Mutating a minibinder against NifX

The target was the nitrogen fixation protein NifX from Rhodospirillaceae: MMIAFATQNLTHIDAHFGWAQHFLIYEVSAEGHTYLRTVRFKGALRADGDEGKLPPKLKALRGCALVFASDVGESAHARLSHQGVHPIVRCAGWSIAHALEDLIQTLRVRPSPWVRHAEQRRRLRRSPRRTPRLGFDGGEPTGPIRTRPAHS

The starting design was a 91-residue minibinder: DEEILDIKEAARLIMKHFLSFFESVVKEARRNDSRRPRRYLEKLFKFYIRRLRSFAEALKKSGGDKELIAELENAITRLIELYERFIRRRR

Predicted structure:
């Protein structure tokens, strides 16, 4: 599958989607990764309410399943979802190397992990309504505590 | 508008940024200012050296630009030197 990293410094996921100067695009599978291309965007360092030029960024993501960024605005998120591109912000500040290794490891265990993670996060309400007796102090533990990369 | 960089422009941009980053990693380690665990940084060195080697290999296979291949080999040599200084600076 094709994925993109929004990056200023080309080594880390250090760019907000709307102001990224670069996308690094990779092909990724359980077997590994292959660099495909670098896309450069002009005039994208401002946060003054201009979302940058979203159409060029959306065009550059054609064929991509994922985009890693340090953050994504609501308007950009909606546009990405419409195009079938899933934004990932939980890896903000990670090296691209680390994010690639993590993704490949996840694909080796579960071939569509990003779909399952999104679905699990939506359904994190584990506790059906129950009597407040024995379970009062011990809410059922979820799996490992996950960092919430974005607030609603 | 978006600009897809050709392989020559992409390779030069990536070499510049990788060298700049790892030069700062070595400088910060020398000053005891490293923000990341040492083992994490060692893995990054190896990963990005391998990245540049992959660029050089792809260019060689395509009968590519000998000048650019030489630039990539020089950048790889420089990254290896930085890595050796990084692992040796455990005083």
């Amino acid at each position: 599958m094709m994925i993109a990293f929004a990056t200023q410094n080309l080594t880390h996921i250090d760019a907000h989607f709307g102001w990224a100067q670069h996308f690094l695009i990779y092909e990724v599978s359980a077997e590994g990764h292959t660099y495909l291309r670098t896309v450069r965007f002009k005039g994208a360092l401002r946060a003054d309410g201009d979302e940058g030029k979203l159409p060029p960024k959306l065009k550059a993501l054609r064929g991509c399943a994922l985009v890693f960024a340090s953050d994504v605005g609501e308007s950009a998120h909606a546009r990405l979802s419409h195009q079938g591109v899933h934004p990932i912000v939980r890896c903000a500040g990670w090296s691209i190397a680390h994010a690639l290794e993590d993704l490949i490891q996840t694909l080796r265990v579960r071939p569509s992990p990003w779909v399952r993670h999104a679905e699990q996060r939506r359904r994190l309400r584990r506790s059906p309504r129950r009597t407040p007796r024995l379970g009062f102090d011990g809410g059922e533990p979820t799996g490992p505590i996950r960092t919430r990369p974005a607030h609603s | 508008d978006e600009e897809i960089l050709d392989i020559k422009e992409a390779a030069r941009l990536i070499m510049k940024h990788f060298l700049s980053f790892f030069e700062s990693v070595v400088k910060e380690a020398r000053r005891n200012d490293s923000r990341r665990p040492r083992r994490y940084l060692e893995k990054l060195f190896k990963f990005y050296i391998r990245r540049l080697r992959s660029f050089a290999e792809a260019l060689k296979k395509s009968g590519g630009d000998k000048e650019l291949i030489a630039e990539l080999e020089n950048a790889i040599t420089r990254l290896i030197e930085l890595y050796e200084r990084f692992i040796r600076r455990r005083r």

The site spanned a target strand around T38 and R40, a loop from N9 to H12, and a helix carrying A97, H98 and E101. The binder's N-terminal tail lay along the strand, its first helix covered the loop, and its second helix met the target's helix. All structures and effects on binding described here were computed, not measured, and may be mistaken.

The first design carried E2->K and was a far poorer predicted binder than the start. In the binder's tail, E2 had packed against target V39, F41, P56 and K59 and formed a salt bridge with K59. With lysine, no reliable bound arrangement emerged. Reversing the charge probably turned attraction to K59 into repulsion.

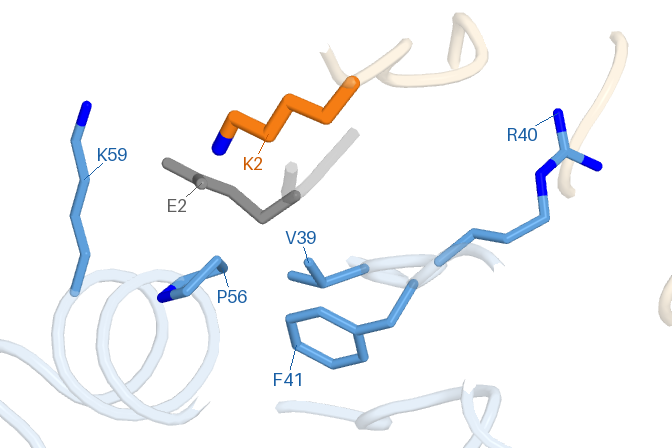
E2->K overlaid on the earlier pose near target V39, F41, P56 and K59, with the old side chain gray, the new one orange and target residues blue. Each close-up shows one of several predicted models, with close polar atoms joined by dashes; the text goes by what most predictions agree on, which may be fewer bonds.

H17->W/F18->Y also gave a much poorer predicted binder. On the binder's first helix, H17 had rested against target N9 and L10, and F18 against T11. The mutant could not be placed with confidence. Both replacements are larger and may have crowded the loop, although their effects could not be separated.

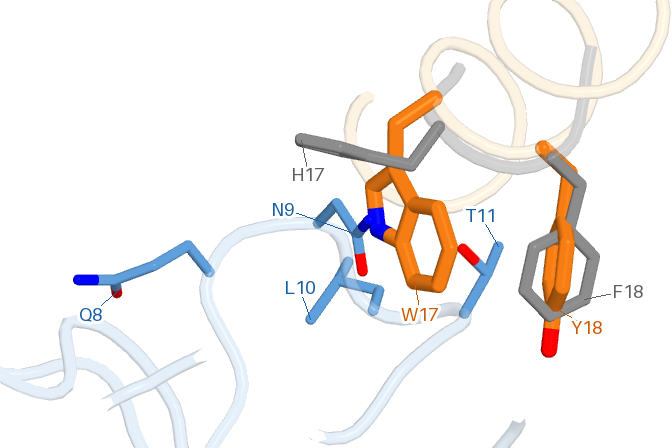
H17->W/F18->Y overlaid on the earlier pose beside target N9, L10 and T11.

With L5->R, the design was a far poorer predicted binder than the start. Binder L5 had made a backbone-to-backbone hydrogen bond with target T38 while packing against T38 and R40. The mutant's position was uncertain. Arginine can make the same backbone bond, so the likelier problem was losing leucine's compact, nonpolar surface.

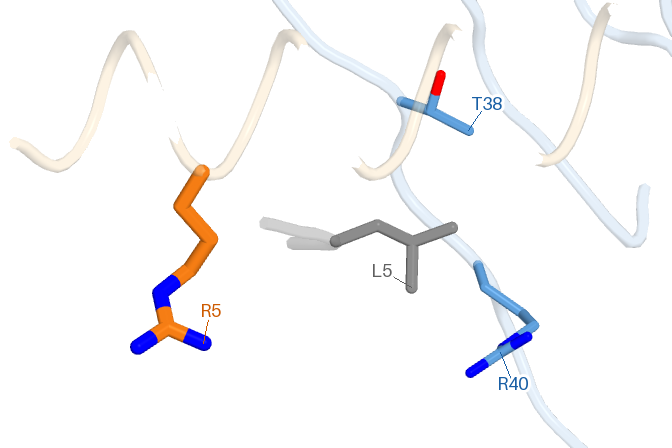
L5->R overlaid on the earlier pose next to target T38 and R40.

E28->A produced a far better predicted binder and became the best design so far. Neither side chain at this first-helix position touched the target consistently. Elsewhere, binder K43 gained a salt bridge with target E101, while binder R36 and Y48 lost hydrogen bonds to the backbone of target G93 and A97, and binder L44 left target S95. Alanine favors helices and may have helped the binder settle, but the contacts did not clearly explain the gain.

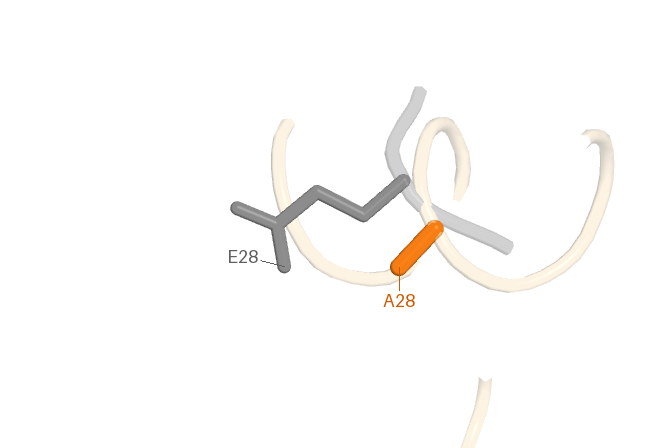
E28->A, with no target residue near enough to be drawn.

L5->H, made on this new background, was a much poorer predicted binder. Leucine's contacts with target T38 and R40 gave way to an unresolved binding mode. Histidine is mostly uncharged but flat and polar, which suggested that avoiding a positive charge was not enough here.

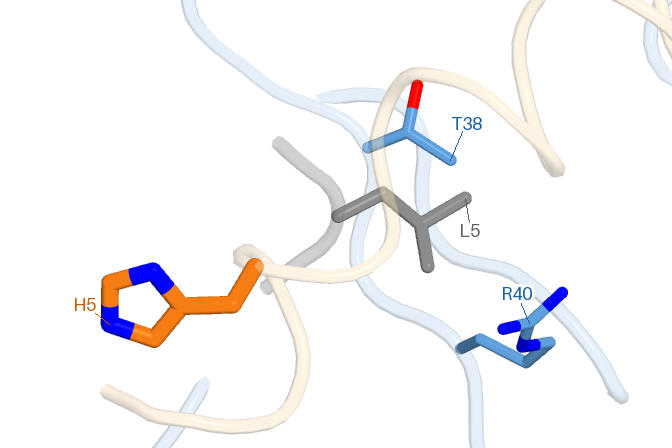
L5->H overlaid on the earlier pose alongside target T38 and R40.

The H17->L design was a far poorer predicted binder than the best design so far. Histidine had packed against target N9 and L10, whereas the leucine version found no dependable placement. A nonpolar side chain might seem a natural partner for L10, but the shape or polarity of histidine's ring apparently mattered more.

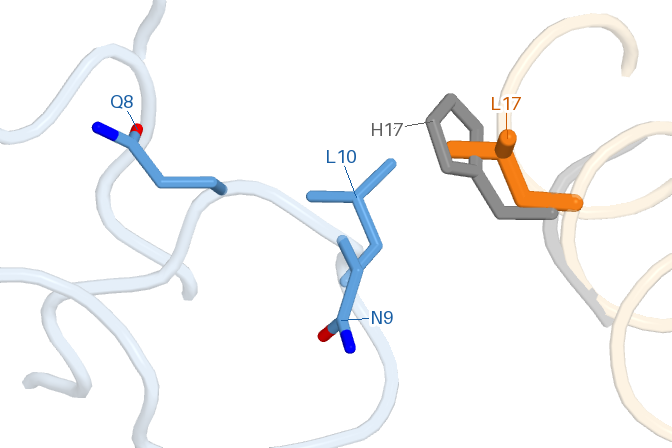
H17->L overlaid on the earlier pose near target Q8, N9 and L10.

F18->M made the design a much poorer predicted binder. Phenylalanine had packed against target T11, which methionine only grazed, and the binder shifted. Binder I14 moved from target Y35 to L10, binder I7 took up Y35, and binder D1 gained a backbone hydrogen bond with target K42. Meanwhile, binder H17 lost its packing on L10, and binder E2 its packing on target K59. The rigid phenyl ring probably helped seat the helix in a way that flexible methionine could not.

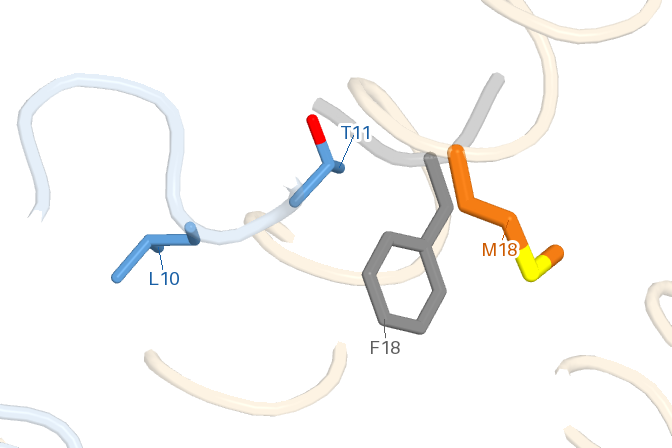
F18->M beside target L10 and T11.

Next came D1->W/H17->M, a far poorer predicted binder. Binder D1 had only brushed target R40, F41, K42 and P56, while binder H17 had lain against the target's N9 and L10. No convincing complex was obtained. Losing histidine was a plausible cause, given the leucine result, but tryptophan could also have contributed.

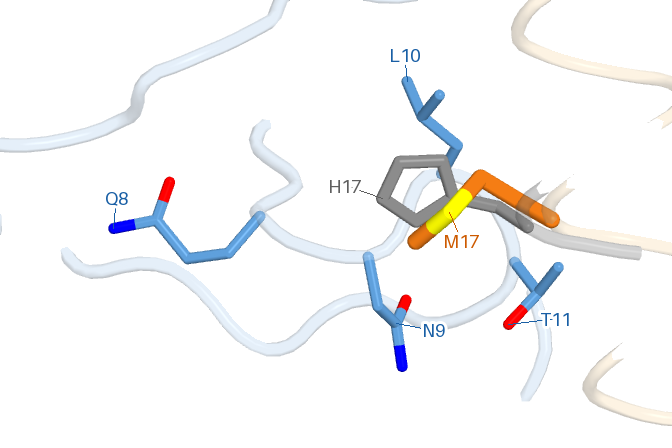
H17->M with target Q8, N9, L10 and T11.

D1->M/K43->I was a better predicted binder, and both mutations were carried forward. Methionine skimmed the same target residues as aspartate had. On the binder's second helix, K43 gave up its salt bridge with target E101, and isoleucine packed against A97 and H98 instead. Binder Y40 gained a hydrogen bond from its backbone to H98, binder L44 packed against H98, and binder R50 bonded to the backbone of target H33. Closer nonpolar packing may have outweighed the salt bridge, but neither mutation was tested alone.

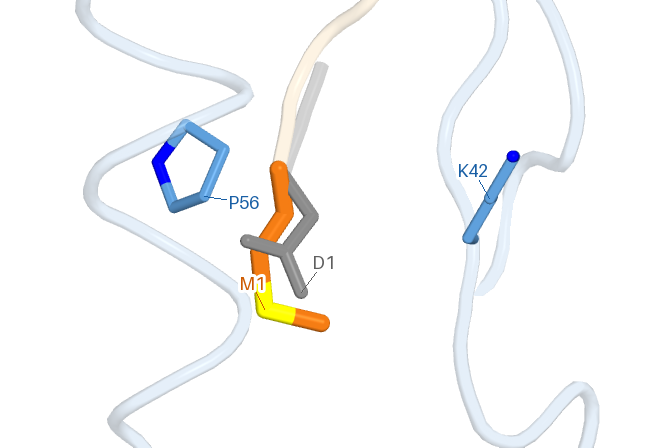
D1->M near target K42 and P56.

A10->Y/L44->F yielded a far poorer predicted binder than the best design so far. Binder A10 had hardly reached target Y35 and T38, whereas tyrosine packed against both and against L24. Binder position 44 switched from target H98 to T11, H12 and S95. Binder I14 gained contact with target L10, but Y40 lost its backbone bond to target H98, and E2 its packing on target K59. The added bulk, from either ring or both, may have displaced more useful contacts than it supplied.

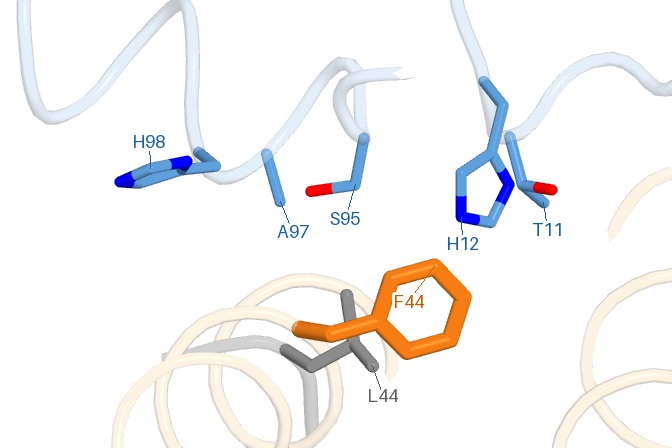
L44->F among target T11, H12, S95, A97 and H98.

With R51->H, the design was a better predicted binder and became the best design so far. On the binder's second helix, arginine had packed against target Y35. Histidine kept that contact and added both packing and a hydrogen bond with target Y26, while binder R50 came to rest against target H33. A short, polar ring seemed well suited to the tyrosines, offering a flat face and a partner for a hydroxyl group.

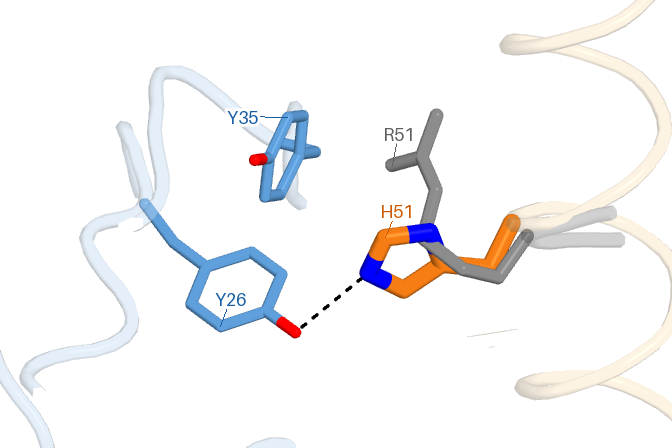
R51->H next to target Y26 and Y35.

L5->D was a much poorer predicted binder than that design. Where leucine had lain against target T38 and R40, aspartate left the binder without a trustworthy position. Its negative charge might have attracted R40, but this apparently could not replace nonpolar packing.

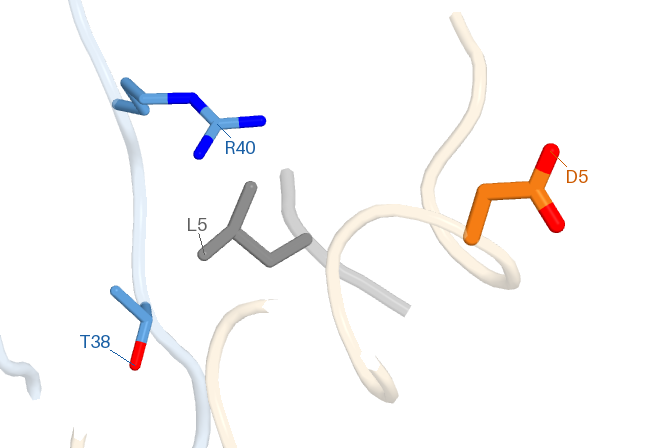
L5->D overlaid on the earlier pose near target T38 and R40.

F21->H was about as good a predicted binder as the best design so far, and it was not kept. On the binder's first helix, histidine packed against target T11 and H12 just as phenylalanine had. This spot seemed to accept a flat ring whether polar or not.

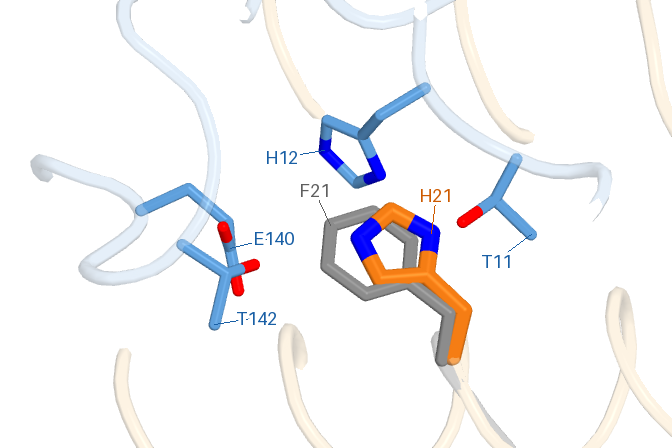
F21->H with target T11, H12, E140 and T142, the old binder overlaid on the new pose.

The design with L5->K was a far poorer predicted binder. Leucine's hold on target T38 and R40 again gave way to an uncertain placement. Lysine has a long hydrocarbon stem, but it is unbranched and ends in a charge. With positive, negative and neutral polar replacements all faring badly, the common factor appeared to be the loss of leucine's branched, nonpolar side chain.

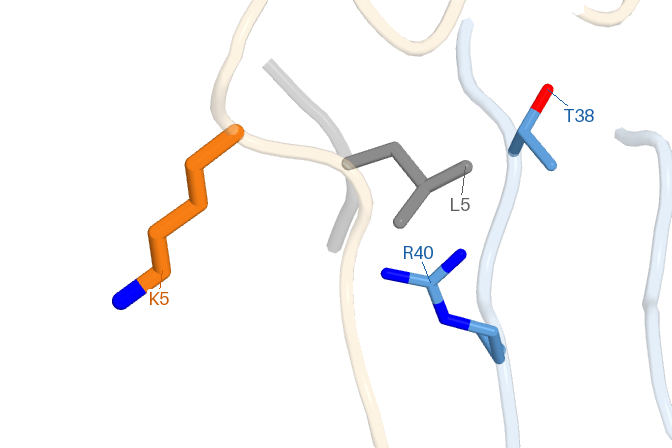
L5->K overlaid on the earlier pose beside target T38 and R40.

E2->K, tried again on the current background, gave a much poorer predicted binder. Glutamate had still paired with target K59 and packed against V39, F41 and P56, and the lysine version again had no reliable pose. Gains elsewhere evidently did not offset the charge reversal.

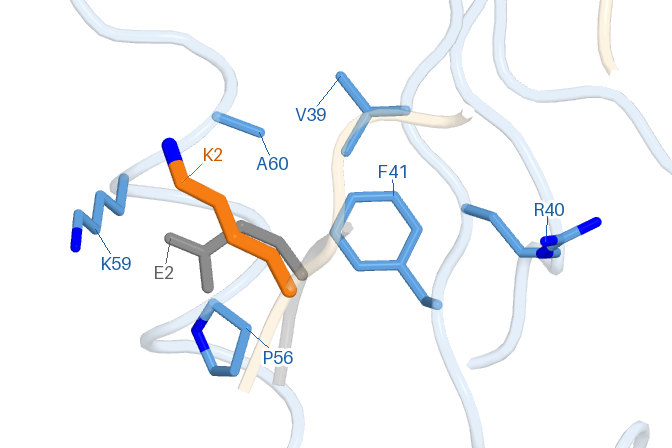
E2->K overlaid on the earlier pose among target V39, R40, F41, P56, K59 and A60.

R39->F was a far poorer predicted binder than the best design so far. On the binder's second helix, arginine had only lightly touched target E101, and phenylalanine made no lasting contact. Binder Y40 traded its backbone bond to target H98 for a hydrogen bond to S95, and binder L44 lost its packing on H98. Arginine's attraction to E101 may have helped orient this helix despite the slight contact.

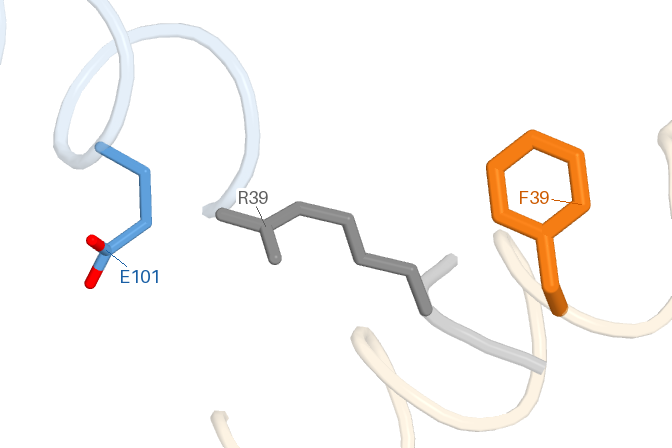
R39->F near target E101.

The best design overall carried D1->M/E28->A/K43->I/R51->H. It was a far better predicted binder than the start, with a confidently modelled interface.

Its sequence was: MEEILDIKEAARLIMKHFLSFFESVVKAARRNDSRRPRRYLEILFKFYIRHLRSFAEALKKSGGDKELIAELENAITRLIELYERFIRRRR

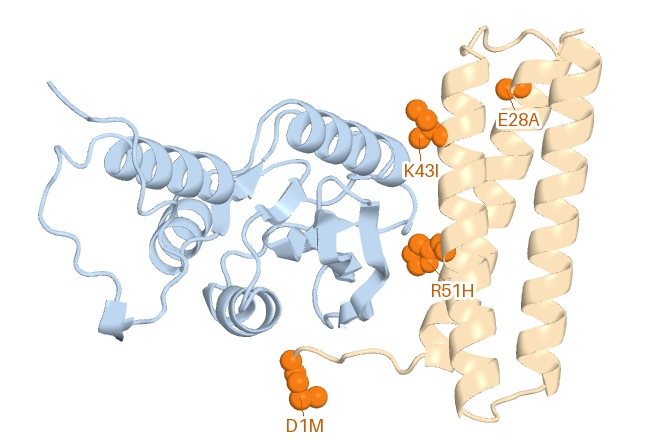
The whole final complex, with the target pale blue, the binder pale orange and the side chains that differ from the start as orange spheres.

The predictions favored a binder whose tail paired with the target strand through backbone hydrogen bonds, from binder E3 to target R40 and from binder L5 to target T38. Position 5 preferred leucine to every polar or charged replacement tried. Acidic side chains suited this basic patch, with binder E2 meeting target K59 and binder E3 and E9 meeting R40.

Against the target loop from N9 to H12, the predictions favored rings on the binder's first helix: histidine at 17, phenylalanine at 18, and either at 21. On the second helix, they favored H51 against target Y26 and Y35, R39 near target E101, and Y40, I43 and L44 around target H98, although I43 was only tested alongside M1. Binder F47, R50 and F55 extended this face but were never varied. Away from the interface, alanine was preferred to glutamate at binder position 28.

The changes to avoid, by these predictions, were a positive charge at binder position 2, polar side chains at 5, non-ring replacements at 17 or 18, phenylalanine at 39, and larger rings introduced together at 17 and 18 or at 10 and 44.